Helical minibinder substitutions against Sphaerochaeta RadC

A phenylalanine, the middle one of three in a row, marks this site on the DNA repair protein RadC from Sphaerochaeta. The minibinder lays two helices across it and the neighbouring helices and loops. All structures and effects here come from comparing computed models, not from measurement.

Target: MRSEVMKKYENLKKQQLIDILVSMAVSETPSIGTPSEVYSRLIKCIPLEDFFFNEHFFSITLNGAHQVVDVHAITKGLVNRTLVHPREVFRPVILDNATAIVIAHNHPSGNLEPSMEDKDITMRLRQAGDILGIKVLDHLIFSPNGYHSMLENEEF

Starting binder: PSGTPRERRRERQRRKRFLLRAIDAIVAGTERNMLGRHPGDPEIEAKFEDHKIVADLLKAVVRAEP

A model of the two together, with the target as the first chain:
């Protein structure tokens, strides 16, 4: 049994194995709404080794049914107030004519708990979005082993 | 590419370790989603075994890189 399963995959190249592994993981992620849909798109946007190497911050535009329309990479590097500014987050959103977004970033540590800095940037972006008429619906912290939705955890 | 040949090799080895860690993290999350949600289901256990085999093959490929 194991050797027959191994024959199915043993001649595949590195990227093919990555794609299959990620696809299997995504298909087994419960599809329970916008946070899980956003997570499934995001895990494909970062090279796997970068998850523990760099912080990547994203703005995810939604349609009127809160379905993912597009994913915008905002920053690569440390995520804090000086690197993630409302003008950078909302520029692509305004150009997309979107009125609702989810914001998201990974923690290289793999720890999914929001930091104080995460909570501060969430508040700043929500306030800026309210002025612009763009509703920030959630902030996801994600890693290869799952995600933390601030909305689902009543931190929004 | 920046850095000396020794610095570039150190960077490749660091990225290799992070990739191996990410693979393990994906497997842990999938295990939770499959086996944690469906304890004792042999069909789910067989599907998770396929996932582990893909992960093991990928790790072997990664470890073999210079």
């Amino acid at each position: 049994m194991r050797s027959e399963v191994m024959k199915k995959y043993e001649n595949l190249k590195k990227q093919q194995l990555i794609d299959i592994l990620v696809s299997m993981a995504v298909s087994e992620t419960p599809s329970i709404g916008t946070p899980s849909e956003v997570y499934s798109r995001l895990i494909k946007c970062i090279p796997l080794e970068d998850f523990f190497f760099n912080e990547h911050f994203f703005s995810i535009t939604l349609n009127g049914a809160h379905q993912v329309v597009d994913v915008h990479a905002i920053t690569k590097g440390l995520v804090n107030r000086t690197l993630v500014h409302p003008r950078e987050v909302f520029r692509p959103v305004i150009l997309d004519n979107a009125t609702a977004i989810v914001i998201a970033h990974n923690h290289p540590s793999g720890n999914l708990e929001p930091s104080m800095e995460d909570k501060d940037i969430t508040m700043r972006l929500r306030q800026a979005g309210d002025i612009l008429g763009i509703k920030v619906l959630d902030h996801l912290i994600f890693s290869p082993n799952g995600y933390h939705s601030m909305l689902e955890n009543e931190e929004f | 590419p920046s850095g000396t040949p020794r610095e570039r090799r150190r960077e490749r080895q660091r990225r290799k370790r992070f990739l191996l860690r990410a693979i393990d993290a994906i497997v842990a999350g999938t295990e939770r989603n499959m086996l944690g949600r469906h304890p004792g289901d042999p069909e789910i256990e067989a599907k998770f075994e396929d996932h582990k085999i893909v992960a093991d093959l990928l790790k072997a490929v990664v470890r073999a890189e210079p």

Round 1. The binder takes methionine in place of Ala22, alanine in place of Thr30 and lysine in place of Leu57. On the target, the old residues touch Leu48 and Phe52, Glu28, and Met6, Tyr9 and Glu10, respectively. With these substitutions, binding is expected to fall far below the starting design's. No reliable pose emerges; crowding at 22 or charge at 57 could be responsible.

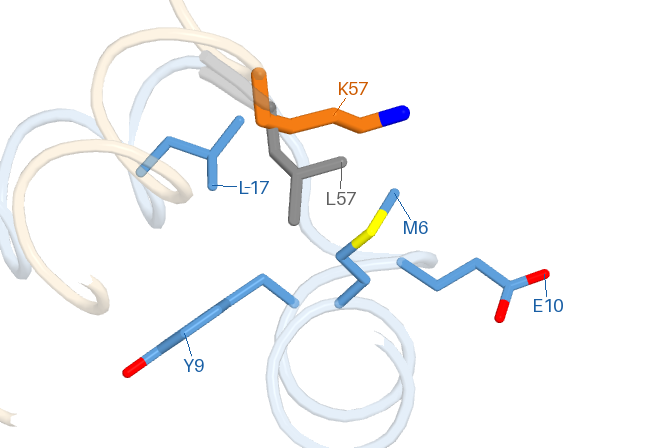
Lysine in place of Leu57 near target Met6, Tyr9 and Glu10, with the old side chain gray, the new orange and target residues blue. Here and below, any dashes link polar atoms that lie close in one sampled model; the text follows the consensus of the predictions, so the two can differ.

Round 2. Glutamate goes in place of Ile26, which contacts target Leu21, Leu48 and Pro144, and valine in place of Ile53, which contacts target Arg2, Val5 and Met6. This binder is predicted to stick far worse than the start. Its placement is uncertain, but burying a carboxylate among nonpolar residues is a plausible cost.

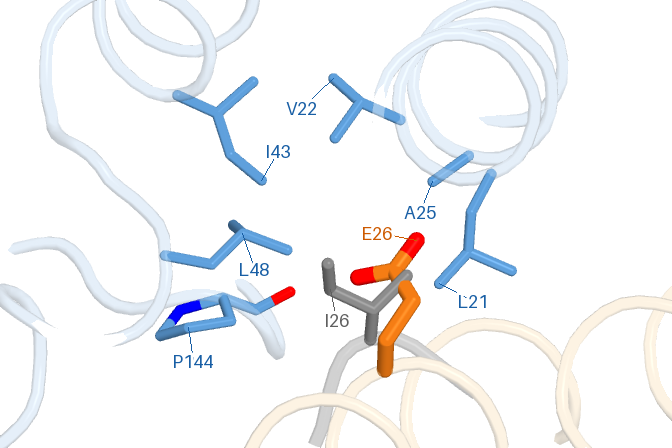
Glutamate in place of Ile26, overlaid on the earlier pose, near target Leu21, Leu48 and Pro144.

Round 3. Asparagine goes in place of Ala25, which meets target Pro144, and leucine in place of Val54, which meets target Tyr9, Ile20, Leu21 and Met24. We'd expect weaker binding than the start's. Asn25 hydrogen-bonds to the target's Ser109 backbone, and Leu54 trades Met24 for Leu17. Binder Phe18 loses target Phe52 and Phe53, suggesting a shift that costs aromatic packing.

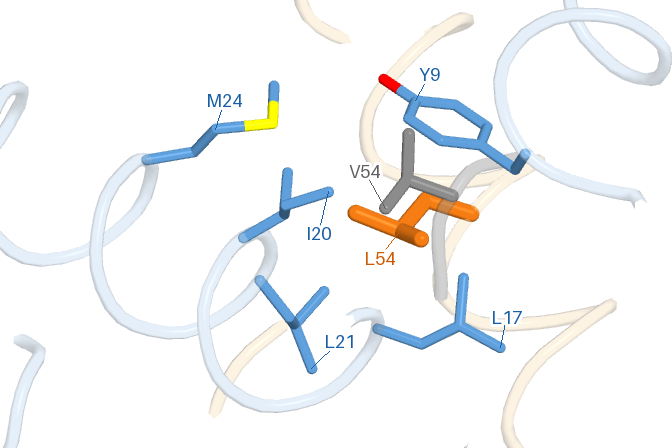
Leucine in place of Val54, among target Tyr9, Leu17, Ile20, Leu21 and Met24.

Round 4. The substitutions are arginine in place of Asn33 and phenylalanine in place of Met34, residues that touch target Pro30 and Glu28, respectively. The variant shows essentially unchanged predicted binding, so the start stays. Arg33 hydrogen-bonds to the backbone of target Ala25 and Asn145, and Phe34 rests on that alanine. Losses at Pro30 and Glu28 may offset these gains.

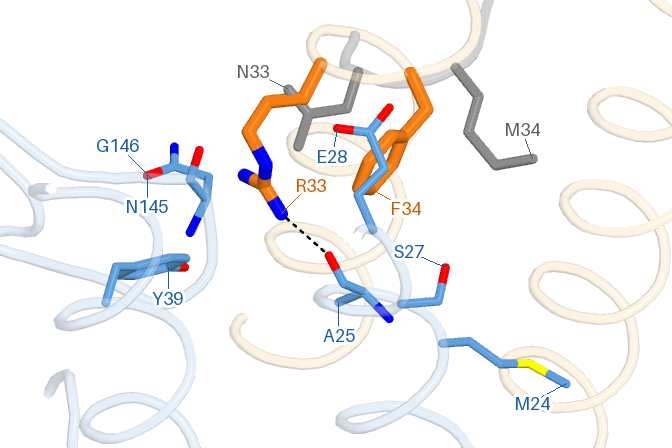
Arginine in place of Asn33 and phenylalanine in place of Met34, near target Ala25, Glu28 and Asn145.

Round 5. Tyrosine goes in place of Glu11, tryptophan in place of Arg15 and glutamate in place of Ile53. Glu11 grazes target Phe53, Arg15 lies against it, and Ile53 meets target Arg2, Val5 and Met6. Binding is expected to drop steeply relative to the start. Without a dependable pose, the added bulk and the lost hydrophobic side chain are both suspects.

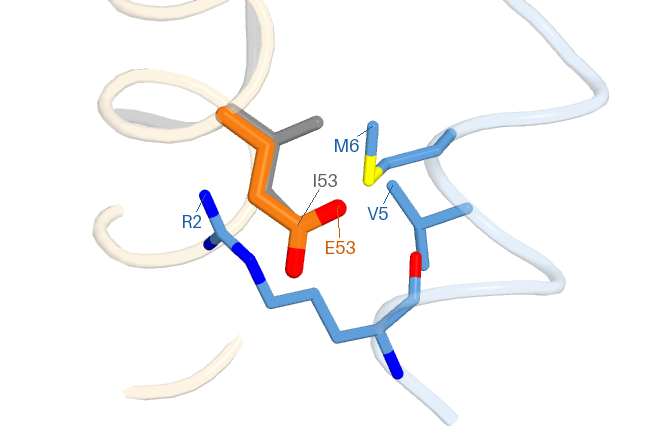
Glutamate in place of Ile53, overlaid on the earlier pose, near target Arg2, Val5 and Met6.

Round 6. Methionine alone goes in place of binder Ala25, which touches target Pro144. This binder is predicted to hold on better than the start and becomes the best design so far. Met25 keeps Pro144 and reaches target Phe52 and Asn145. Its flexible, nonpolar chain probably fills space between helix and loop that alanine leaves empty.

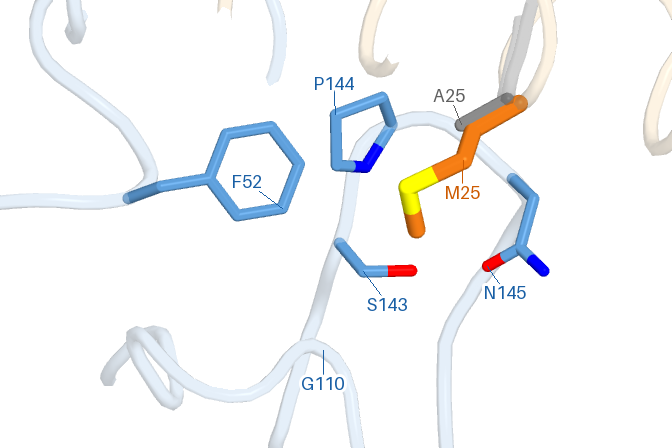
Methionine in place of Ala25, near target Phe52, Pro144 and Asn145.

Round 7. Glutamine goes in place of Arg15, which lies against target Phe53. We'd expect weaker binding than for the best design so far. Gln15 still touches Phe53, so the contacts alone don't explain this. Arginine's flat, charged tip may better suit an aromatic ring with acidic neighbours.

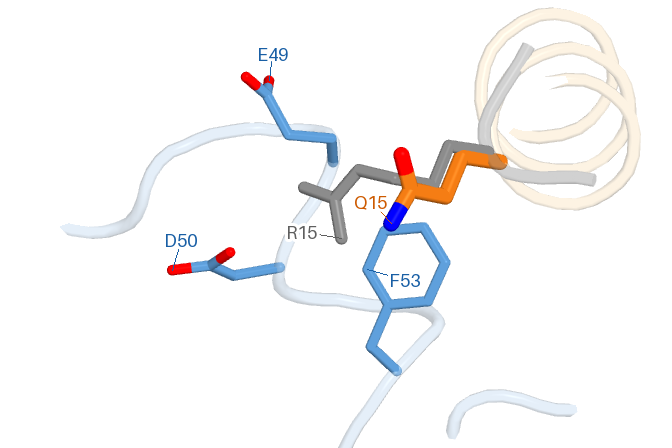
Glutamine in place of Arg15, near target Glu49, Asp50 and Phe53.

Round 8. The binder takes lysine in place of Arg15, tryptophan in place of Ile23 and phenylalanine in place of Glu49. The old residues respectively touch target Phe53, touch Leu21 and form a salt bridge with Arg2. The variant shows much poorer predicted binding. On the target, Lys15 moves to Glu49, Trp23 adds Ile18, and Phe49 meets Val5. Losing the salt bridge and the hold of binder Arg14 and Arg15 on Phe53 may outweigh this new packing.

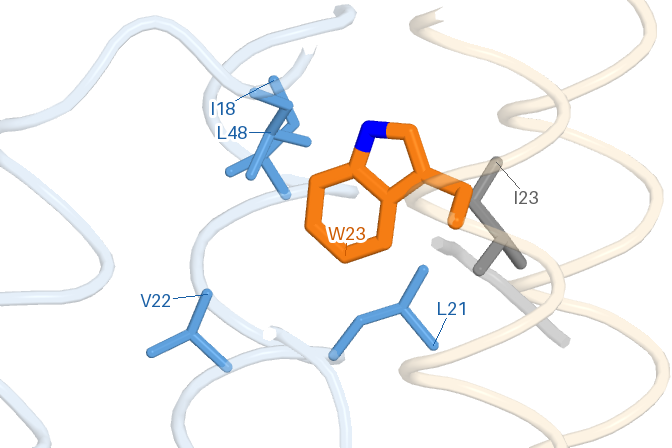
Tryptophan in place of Ile23, near target Ile18, Leu21, Val22 and Leu48.

Round 9. Isoleucine goes in place of Arg21, methionine in place of Ala55 and tyrosine in place of Asp56. These positions respectively touch target Phe52, touch Leu21 and pair with Arg2. Binding is expected to sink well below that of the best design so far. Ile21 keeps Phe52, but Met55 only brushes Leu21 and Tyr56 finds no stable partner. The broken ion pair and lost packing on target Glu28 and Pro30 probably contribute.

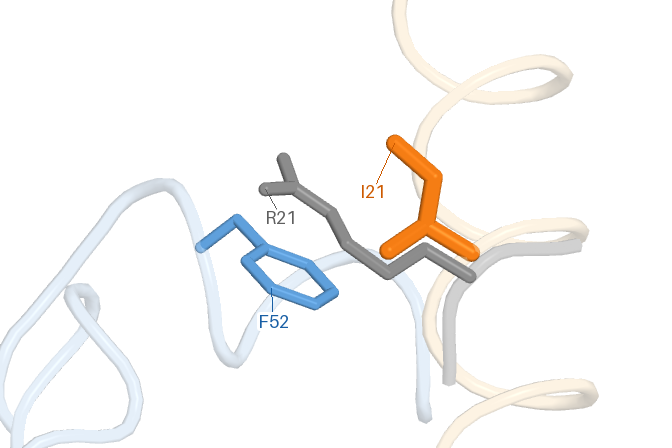
Isoleucine in place of Arg21, beside target Phe52.

Round 10. Methionine goes in place of Arg14, leucine in place of Ala22 and histidine in place of Arg32. On the target, the old residues contact Phe53, Leu48 and Phe52, and the Asn145 backbone, respectively. This binder is predicted to stick much less well. Met14 and His32 make no lasting contact. Leu22 adds target Pro144 while binder Met25 loses Phe52, hinting that a larger residue at 22 crowds its neighbour.

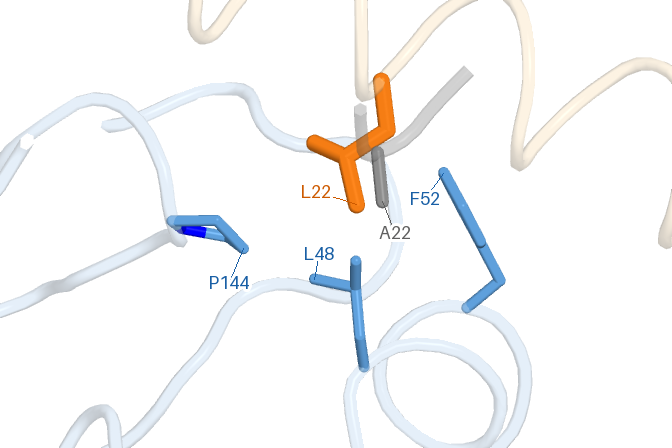
Leucine in place of Ala22, near target Leu48, Phe52 and Pro144.

Round 11. Alanine goes in place of Leu19, which touches target Leu48 and Glu49, and isoleucine in place of Leu57, now against target Tyr9 and Glu10. We'd expect binding weaker than that of the best design so far. Ile57 adds target Leu17, but Ala19 and binder Ile26 both lose Leu48. Leaving that leucine less covered is a likely cost.

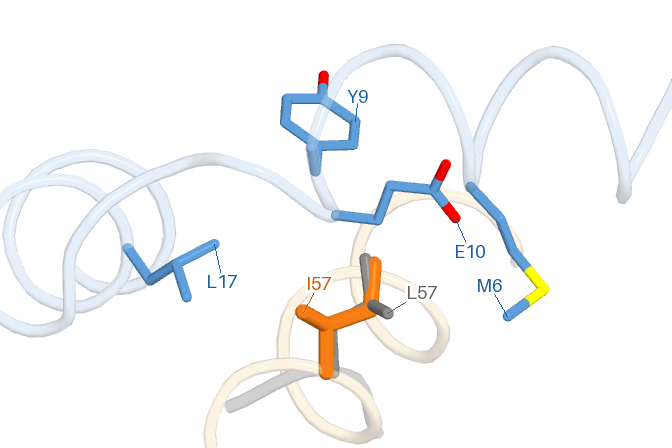
Isoleucine in place of Leu57, near target Tyr9, Glu10 and Leu17.

Round 12. The substitutions are lysine in place of Glu11, tyrosine in place of Ile26 and valine in place of Leu57. Glu11 skims target Phe53, Ile26 meets Leu21, Leu48 and Pro144, and Leu57 meets Tyr9 and Glu10. The variant shows poorer predicted binding. Lys11 has no steady partner, and Val57 swaps target Glu10 for Met6 and Leu17. Tyr26 gains target Val22, Ala25 and Ile43 but leaves Leu48. Its ring may displace the helix, since binder residues 30, 33 and 34 lose their hold on target Glu28 and Pro30.

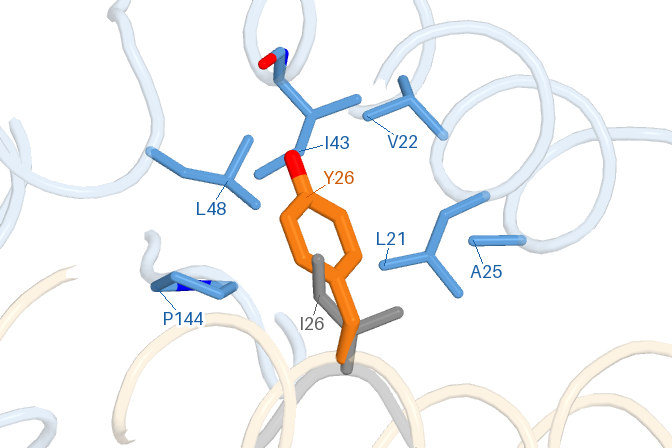
Tyrosine in place of Ile26, near target Leu21, Val22, Ile43, Leu48 and Pro144.

Round 13. Isoleucine goes in place of Arg14, which touches target Phe53, and glutamate in place of Asp50, which touches target Val5. Binding is expected to increase, and both substitutions join Met25 in the best design so far. Ile14 keeps Phe53. The longer Glu50 adds packing on target Tyr9 and Met24, a hydrogen bond to Tyr9 and a salt bridge with Lys8, although binder Asp56 loses Arg2. Either substitution could supply the gain.

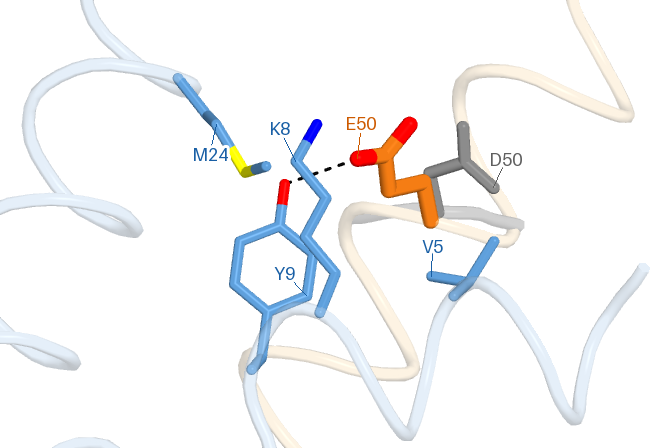
Glutamate in place of Asp50, near target Val5, Lys8, Tyr9 and Met24.

Round 14. Arginine goes in place of Glu50, which engages target Val5, Lys8, Tyr9 and Met24. This binder is predicted to stick about as well as the best design so far, which keeps glutamate. Arg50 touches only Val5. Tolerating this charge reversal suggests that the glutamate's polar bonds matter less than they appear to.

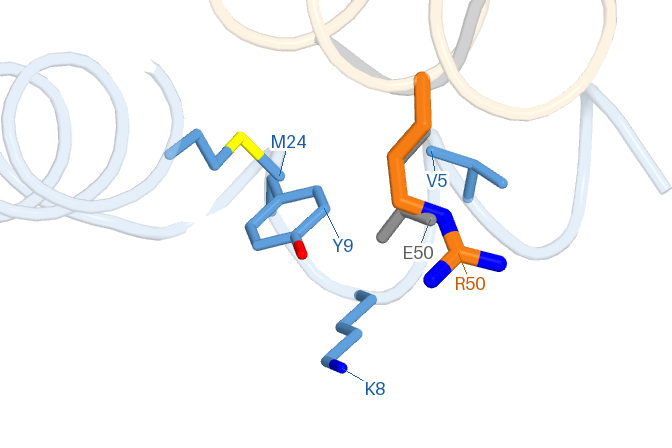
Arginine in place of Glu50, near target Val5, Lys8, Tyr9 and Met24.

Round 15. Arginine goes in place of Glu7, alanine in place of Phe18 and leucine in place of Ile26. Glu7 has no steady partner, Phe18 touches target Glu49, Phe52 and Phe53, and Ile26 touches Leu21, Leu48 and Pro144. We'd expect stronger binding, so all three carry forward. Arg7 stays unengaged, Ala18 gives up Phe52, Leu26 keeps the same partners, and binder Asp56 regains target Arg2. The contacts offer no clear explanation, though leucine and alanine both favor helices.

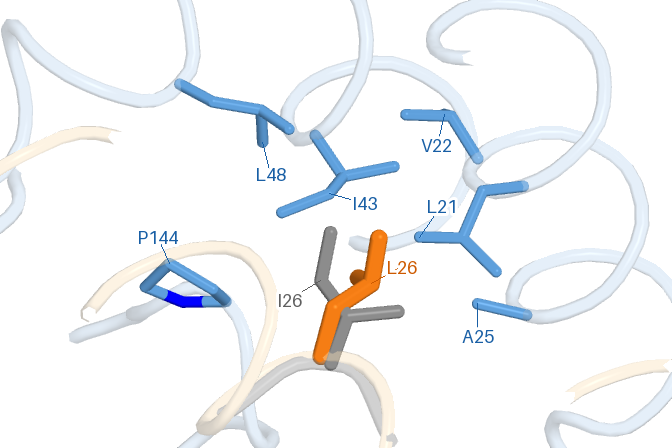
Leucine in place of Ile26, near target Leu21, Leu48 and Pro144.

Round 16. The binder takes lysine in place of Met25, threonine in place of Arg32 and valine in place of Glu49. On the target, Met25 spans Phe52, Pro144 and Asn145, Arg32 hydrogen-bonds to the Asn145 backbone, and the glutamate pairs with Arg2. The variant shows far poorer predicted binding than the best design so far. Lys25 keeps only Phe52, Thr32 disengages and Val49 scarcely reaches Arg2. New hydrogen bonds from binder Thr30 and Asn33 to Asn145 apparently cannot compensate.

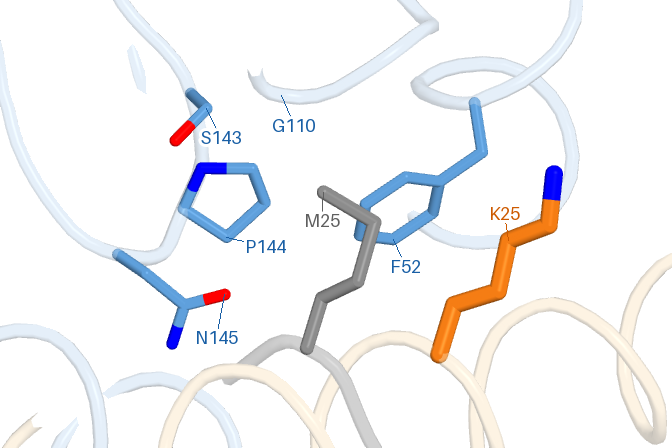
Lysine in place of Met25, near target Phe52, Pro144 and Asn145.

The best design overall comes from round 15 and carries Arg7, Ile14, Ala18, Met25, Leu26 and Glu50. It has a confidently modelled interface and is predicted to bind far better than the start.

Final binder: PSGTPRRRRRERQIRKRALLRAIDMLVAGTERNMLGRHPGDPEIEAKFEEHKIVADLLKAVVRAEP

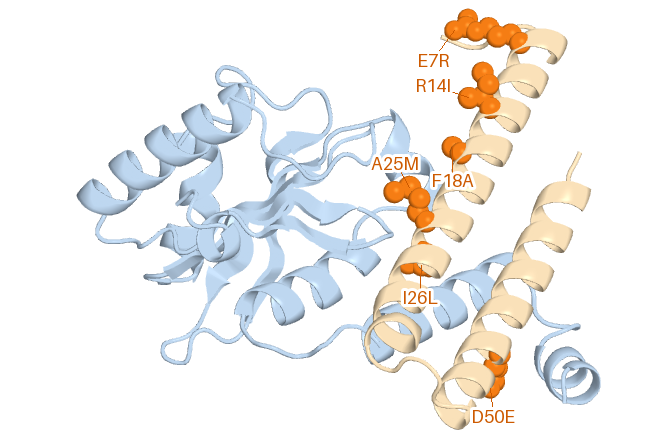
The final complex, with the target pale blue, the binder pale orange and side chains that differ from the start as orange spheres.

On the binder's first helix, the predictions favor methionine at 25, bridging target Phe52 and Pro144, and arginine at 15 against Phe53. Single substitutions support both. Combined substitutions more tentatively favor isoleucine at 14, alanine at 18 and 22, and leucines at 19 and 26 covering target Leu48. Arg32 reaching the target's Asn145 backbone also seems worth keeping.

On the second helix, they favor keeping Ile53, Val54 and Leu57 against the target's N-terminal helical surface, with acidic residues at 49 and 56 facing its Arg2. Position 50 accepts glutamate or arginine. The predictions caution against charge at binder positions 25, 26, 53 and 57, and against extra bulk at 22, 23 and 26, though these substitutions were only tried alongside others.